Interviewer: The target is an Actinomycetes protein of the polyketide cyclase / dehydrase and lipid transport family: MTALDLADDTFVVAPPKVLAKRLGEQAFWRKCWPQVSLDSYQDRGLEGRRWYVNGEVTGSAELWLEPYGDGTVVHLFLRADPAPDKAKPRTVDKLRKRYTIALKDAVVGLKLELEAGRPPGVGRKG

The starting binder is a nanobody, numbered sequentially along its chain: QVQLVESGGGLVQAGGSLRLSCAASGSTVSDYSFGWYRQAPGKERELVAAILRYLPKRYYADSVKGRFTISRDNAKNTVYLQMNSLKPEDTAVYYCAALDYETLELYWGQGTQVTVSS

Folding the sequences together gives this model.
Amino acid sequence: MTALDLADDTFVVAPPKVLAKRLGEQAFWRKCWPQVSLDSYQDRGLEGRRWYVNGEVTGSAELWLEPYGDGTVVHLFLRADPAPDKAKPRTVDKLRKRYTIALKDAVVGLKLELEAGRPPGVGRKG
Amino acid sequence: QVQLVESGGGLVQAGGSLRLSCAASGSTVSDYSFGWYRQAPGKERELVAAILRYLPKRYYADSVKGRFTISRDNAKNTVYLQMNSLKPEDTAVYYCAALDYETLELYWGQGTQVTVSS
């Protein structure tokens, strides 16, 4: 079990094709997690993508796109470890929190952009 | 649930400035991400600017970059859109929206009209 073992599931009212393109872009990940590089090793098209992760933490990341209703559930995973000199429990806790909030914020930013066309004053149920 | 009320819209000459306010009630603005959106007549609504809950980075549409600034004042429980160097193309109804991280629901204000005359 890696020190960082993160999962984020976010529903976005957008088709998988749009999300696959946006979440496959290096610019998205440079903004989301600037302390690591993601190197794609498996492109699964509309189903998602897998990366090796290198830098402040080392491991893997995965995107799985689940079509659902009028949108897509975006599943994102990070399984990674810091360097041994950064593996102290409090340092790991800070890393886990930073990577978790950065991931959620980045996907929320994309959701805000892609859901602009919803009617004013109407929230999405569920 | 959060309720949002926009204000600060109006008629302004091209080149002028306006500051829109999005006052939140029922919840704390620091718990949400916010977007300012606009919709001109006959056009689709578009995201103009966004401020995220955790990360300091701001989003701006290319058409407003360098002219508009989004900000959050936690003490006043209000999100702002400072609009400088206004152009007739900026004429639209402007909406504030808040994203709830637990429900992933967007909550919208009723909008405020901005009209930029040439």

Where do they meet?

Designer: Mainly along the target's helix from Ile101 to Ala116. The binder's CDR2 sits around target Asp105, CDR3 reaches Lys104, Val108 and Lys111, and framework residues cover Leu112 and Ala116. Every structure and outcome here is computed, with no binding measured.

Interviewer: How does the binder replacement Leu106Trp affect the thermodynamic favourability of binding?

Designer: It is predicted to go down. In CDR3, Leu106 only grazes target Leu112 and Glu115. Tryptophan rests against Leu112 and hydrogen-bonds to Glu115, so the contacts don't explain the decline. The starting design remains the running best.

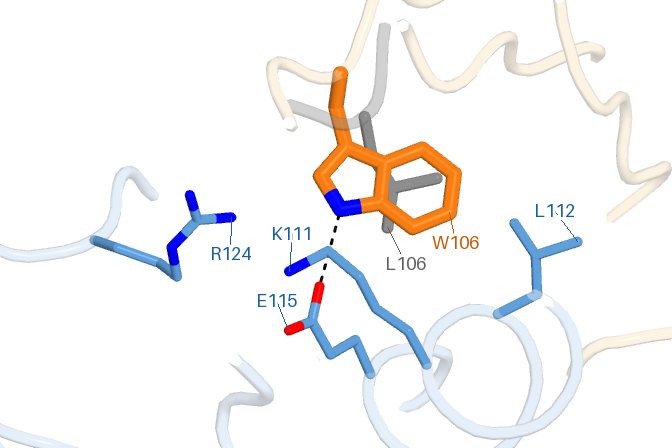
Leu106Trp near target Lys111, Leu112 and Glu115, with the old side chain gray, the new one orange and target residues blue. The close-ups each come from a single predicted structure, whose polar contacts are dashed; the text counts only contacts that most of the models share.

Interviewer: So if I introduce Tyr54Lys and Leu99Ile, does binding go down?

Designer: Yes, predicted binding drops sharply. CDR2's Tyr54 lies against target Ile101 and Asp105, its backbone hydrogen-bonding to Asp105, while CDR3's Leu99 meets Val108 and Lys111. The variant cannot be placed reliably, and either replacement could be responsible.

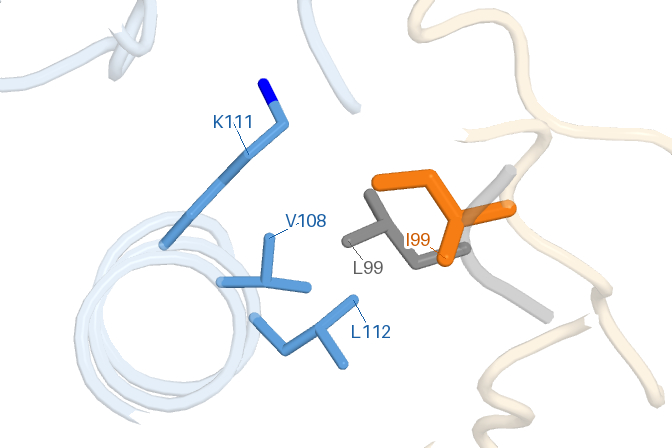
Leu99Ile beside target Val108, Lys111 and Leu112.

Interviewer: Evaluate the effect of Ser33Tyr on affinity.

Designer: Predicted affinity decreases greatly. Ser33, in CDR1, skims target Asp105, Val108 and Leu112. Tyrosine presses on Val108, but binder Tyr101 loses its contact with Lys104 and its hydrogen bond to Asp105, and binder Lys57 leaves Lys31. The ring probably crowds the interface.

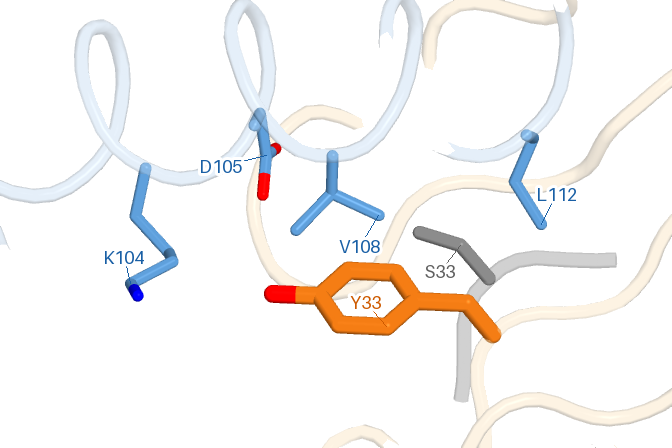
Ser33Tyr with target Lys104, Asp105, Val108 and Leu112.

Interviewer: With Ser33Trp, is binding tightened or loosened?

Designer: Greatly loosened, by the look of the prediction. No dependable arrangement of the complex emerges. With both aromatics faring badly, I infer that there is little room between this position and the helix. Serine stays.

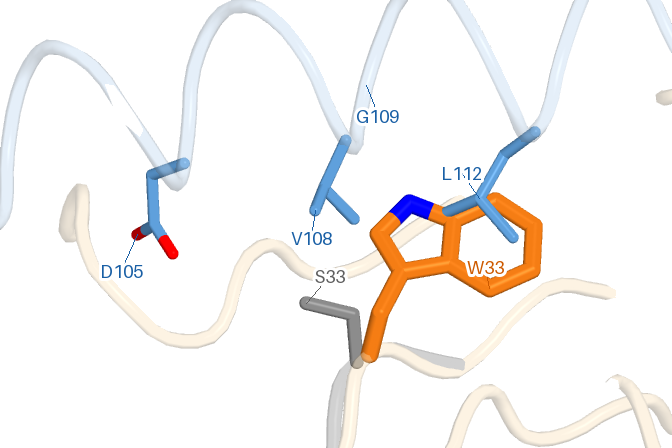
Ser33Trp overlaid on the earlier design's pose, near target Asp105, Val108, Gly109 and Leu112.

Interviewer: Tighter or looser after Leu52Met with Leu104Met?

Designer: Tighter, as modelled, and this becomes the running best. In CDR2, Leu52 lies against target Asp105, whereas methionine also reaches Val108, Gly109 and Leu112. In CDR3, position 104 trades target Thr10 for Lys111, adding a backbone hydrogen bond there. Binder Lys57 loses its contact with Lys31. Flexible, unbranched side chains may follow the helix better, though the credit belongs to the pair.

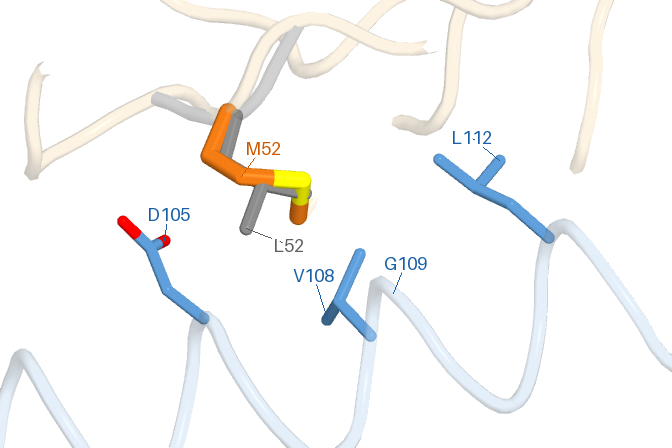
Leu52Met against target Asp105, Val108, Gly109 and Leu112.

Interviewer: What does Phe34Ile do to the favourability of binding?

Designer: It is essentially unaffected in the prediction. Binder Phe34 hardly reaches target Leu112, and isoleucine makes no lasting contact, so there seems little to lose. The running best keeps phenylalanine.

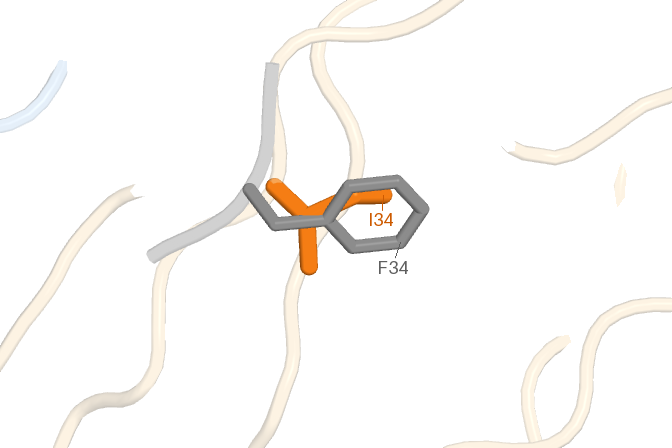
Phe34Ile, with no target residue close enough to be drawn.

Interviewer: If I introduce Arg53Lys, does binding go down?

Designer: No, it is expected to hold steady. Both side chains are positive, and both merely brush target Asp105 from CDR2. Binder Met104 loses its backbone hydrogen bond to Lys111, at no evident cost. Arginine stays.

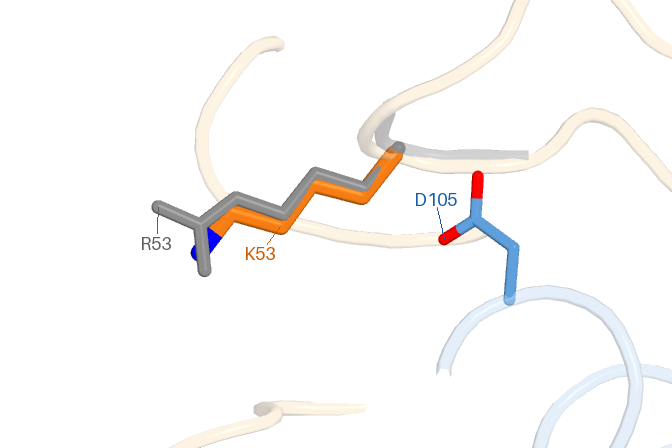
Arg53Lys near target Asp105.

Interviewer: Evaluate Ser33Asn together with Tyr54Arg.

Designer: Computed affinity decreases steeply, and the binder's placement becomes uncertain. Asparagine enlarges a side chain that seems short of space, while arginine removes the ring lying on target Ile101. This step cannot separate those explanations.

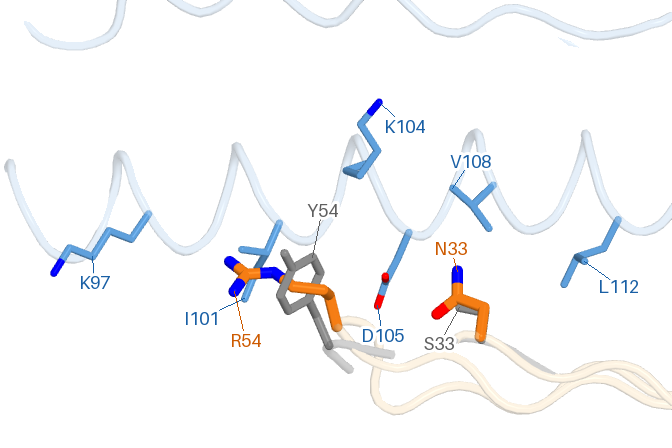
Tyr54Arg and Ser33Asn overlaid on the earlier design's pose, near target Ile101, Lys104, Asp105 and Val108.

Interviewer: With Leu99Ala, is binding tightened or loosened?

Designer: Tightened, going by the model. Leucine sits against target Val108 and Lys111, while alanine meets Leu112 instead. Binder Met104 now contacts Thr10, and binder Leu106 settles onto Lys111 and Glu115. Trimming this side chain plausibly lets the rest of CDR3 fit more closely. Ala99 joins both methionines in the running best.

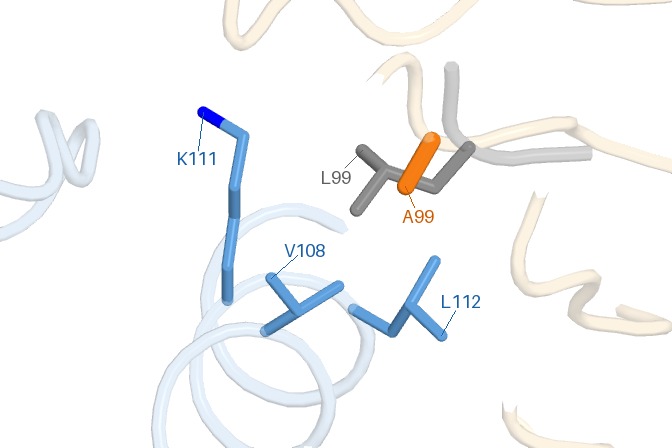
Leu99Ala beside target Val108, Lys111 and Leu112.

Interviewer: Tighter or looser after Tyr54Asp with Tyr101Thr?

Designer: Much looser, as predicted. Aspartate still touches target Ile101, but loses the backbone hydrogen bond to Asp105 and puts negative charge beside that acid. In CDR3, threonine keeps Val108 but gives up tyrosine's contact with Lys104 and hydrogen bond to Asp105. Binder Leu47 also leaves Leu112, and Met52 leaves Val108. Repulsion and lost aromatic surface could both contribute.

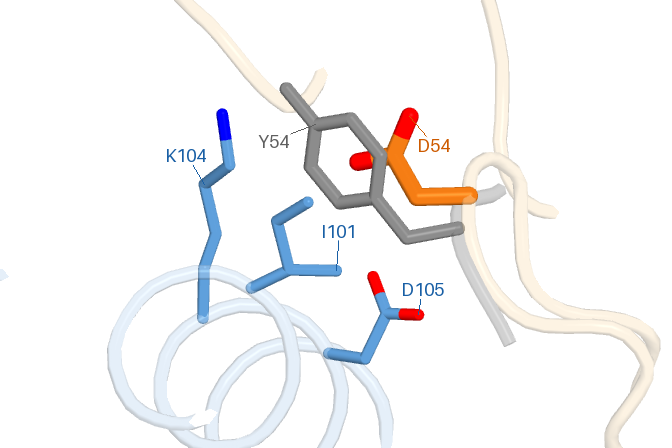
Tyr54Asp near target Ile101, Lys104 and Asp105.

Interviewer: How does favourability respond to Tyr54Trp with Glu105Phe?

Designer: The computed value hardly moves. Tryptophan preserves tyrosine's contacts with target Ile101 and Asp105, including the backbone hydrogen bond, so another aromatic seems acceptable. The binder's Glu105, in CDR3, only skirts target Gly123, Arg124 and Lys125, and phenylalanine finds no stable partner. Neither replacement is carried forward.

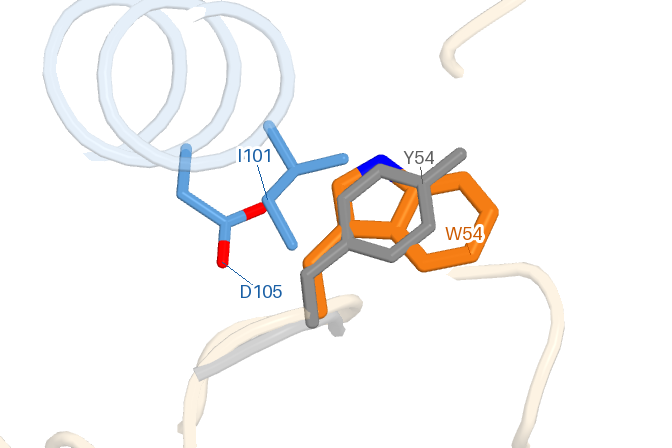
Tyr54Trp against target Ile101 and Asp105.

Interviewer: So if I introduce Tyr101Ser and Leu106Arg, does binding go down?

Designer: Yes, it drops heavily in the prediction. Serine touches target Lys104 and bonds to it through the backbone, but loses Val108 and the hydrogen bond to Asp105. Arginine gains a salt bridge and hydrogen bond with Glu115, yet abandons leucine's contacts with Lys111 and Leu112. Binder Met104 also loses its bond to Lys111. The new polar links apparently cannot make up for all that.

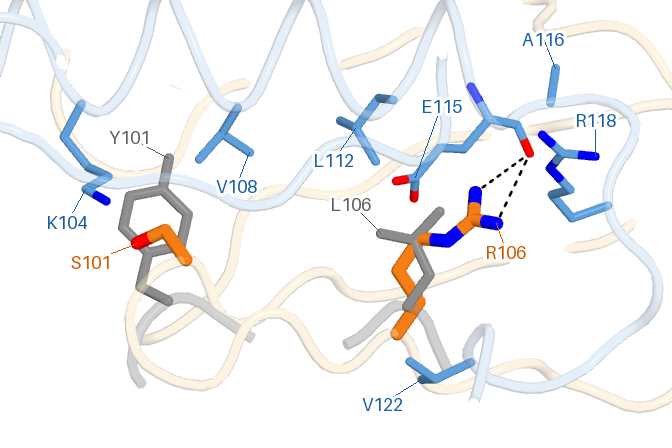
Leu106Arg and Tyr101Ser with target Lys104, Val108, Leu112 and Glu115.

Interviewer: Evaluate the effect of Phe34Tyr with Tyr54Arg.

Designer: Modelled affinity decreases greatly. Position 34 remains marginal to target Leu112. Arg54 keeps Ile101 and the backbone hydrogen bond, but no longer lies against Asp105, although binder Leu55 picks up that contact. I suspect the missing ring, despite arginine's complementary charge, but Phe34Tyr cannot be excluded.

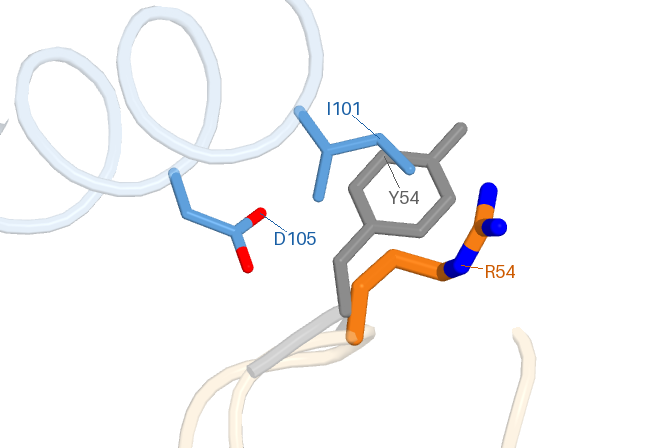
Tyr54Arg beside target Ile101 and Asp105.

Interviewer: With Arg53Lys, now on the design carrying Ala99, is binding tightened or loosened?

Designer: Seemingly neither, in the model. Lysine again sits at the fringe of target Asp105, just as arginine does, so the two look interchangeable. The running best is unchanged.

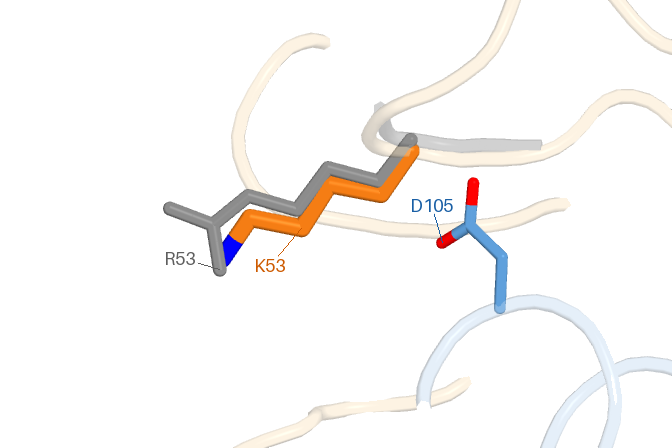
Arg53Lys next to target Asp105.

Interviewer: Tighter or looser after Arg53Tyr with Leu55Lys?

Designer: Far looser, by prediction. CDR2's Leu55 covers target Ile101 and Ala102 and bonds to Asp105 through its backbone, whereas lysine holds no steady contact. Tyr53 reaches Ile101, and binder Met104 gains Val107 and Val108. However, binder Tyr101 loses Val108 and its bond to Asp105, and Leu106 leaves Lys111. A charge may suit leucine's nonpolar patch poorly, though either replacement could unsettle the fit.

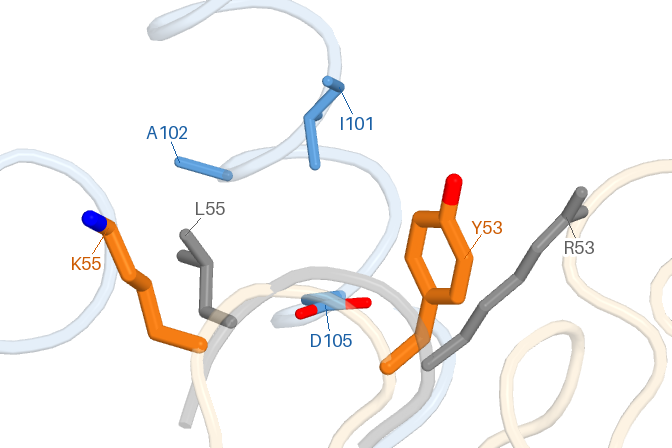
Leu55Lys and Arg53Tyr near target Ile101, Ala102 and Asp105.

Interviewer: How is the favourability of binding affected by Met52Arg with Met104Asn?

Designer: It is predicted to fall a long way. Arg52 retains target Asp105 but surrenders Val108, Gly109 and Leu112, a nonpolar stretch ill suited to a charge. Asn104 keeps Thr10 and the backbone bond to Lys111 and adds a hydrogen bond to target Lys104, but stops resting against Lys111. Binder Leu55 gains Asp105, while Lys57 loses a hydrogen bond to Lys31's backbone. Lost hydrophobic coverage is a likely cause.

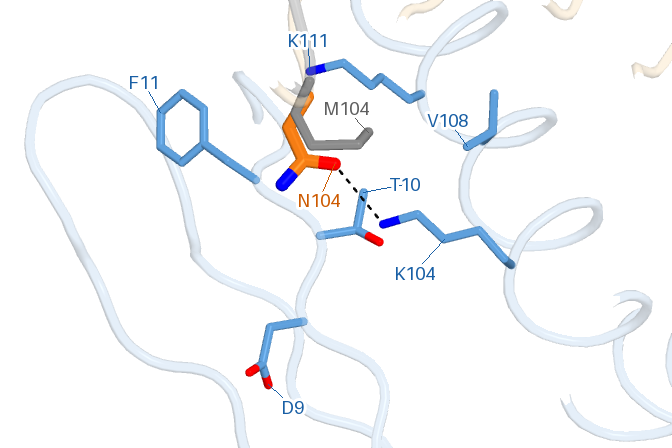
Met104Asn with target Thr10, Lys104, Val108 and Lys111.

Interviewer: If I introduce Ser33Asn and Leu55Asn, does binding go down?

Designer: Yes, expected binding drops severely, with no trustworthy structure for the complex. Asparagine might crowd position 33, or make a poor substitute for leucine against target Ile101 and Ala102. Neither replacement is seen alone.

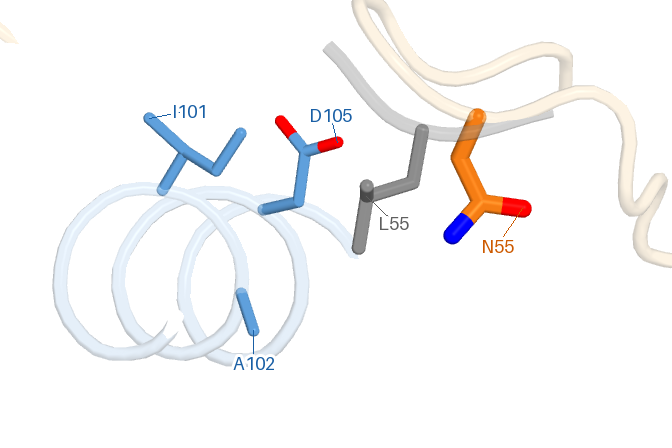
Leu55Asn overlaid on the earlier design's pose, near target Ile101, Ala102 and Asp105.

Interviewer: Evaluate the effect of Leu106Tyr on affinity.

Designer: Predicted affinity decreases greatly. Tyrosine keeps target Leu112 and Glu115 and hydrogen-bonds to the latter, but leaves Lys111. Binder Met104 loses its bond to Lys111 too, while binder Arg58 gains a backbone bond to Lys31. Tryptophan, arginine and tyrosine all bond to Glu115 in weaker-scoring designs, which suggests that leucine's compact shape matters more.

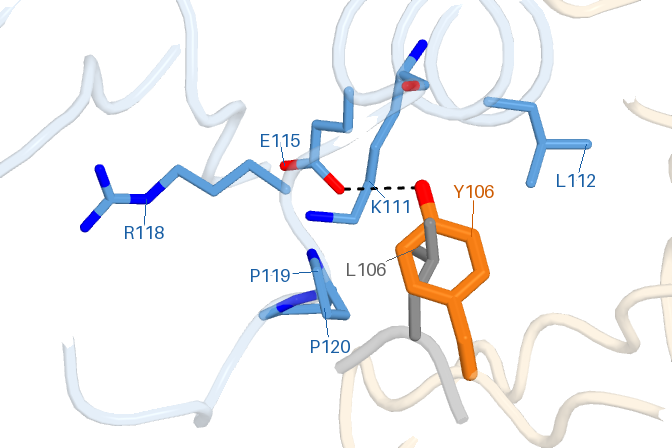
Leu106Tyr beside target Lys111, Leu112 and Glu115.

Interviewer: Which design is best overall?

Designer: The one carrying Leu52Met, Leu104Met and Leu99Ala. It is predicted to bind far better than the start, with a confidently modelled interface: QVQLVESGGGLVQAGGSLRLSCAASGSTVSDYSFGWYRQAPGKERELVAAIMRYLPKRYYADSVKGRFTISRDNAKNTVYLQMNSLKPEDTAVYYCAAADYETMELYWGQGTQVTVSS

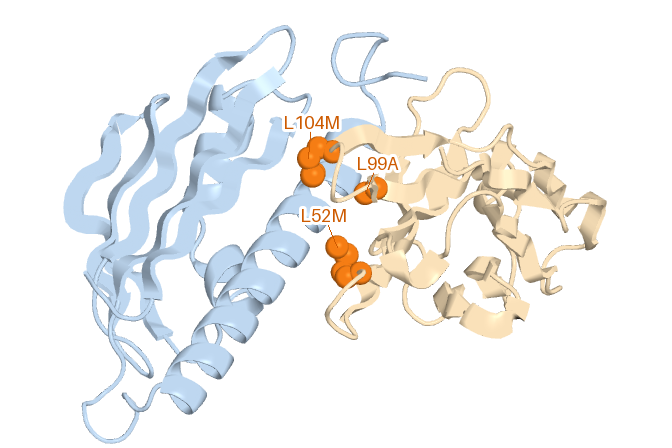
The whole final complex, target pale blue and binder pale orange, with side chains that differ from the start as orange spheres.

Interviewer: What does this target want from a binder?

Designer: The predictions favour close, mostly nonpolar coverage of its helix, with hydrogen bonds to Asp105. In CDR2, that means methionine at 52 spanning target Asp105 to Leu112, an aromatic at 54 on Ile101, and leucine at 55 on Ile101 and Ala102. In CDR3, they favour a small alanine at 99, tyrosine at 101 bonding to Asp105, methionine at 104 between Thr10 and Lys111, and leucine at 106. Framework Tyr37 and Leu47 cover target Leu112 throughout the start and final models, though neither is varied.

They disfavour large rings at binder positions 33 and 106. Charged or small polar replacements at 52, 54, 55, 101 and 104 also look unpromising, although that evidence comes from paired changes. An added hydrogen bond or salt bridge does not, by itself, signal a better predicted fit.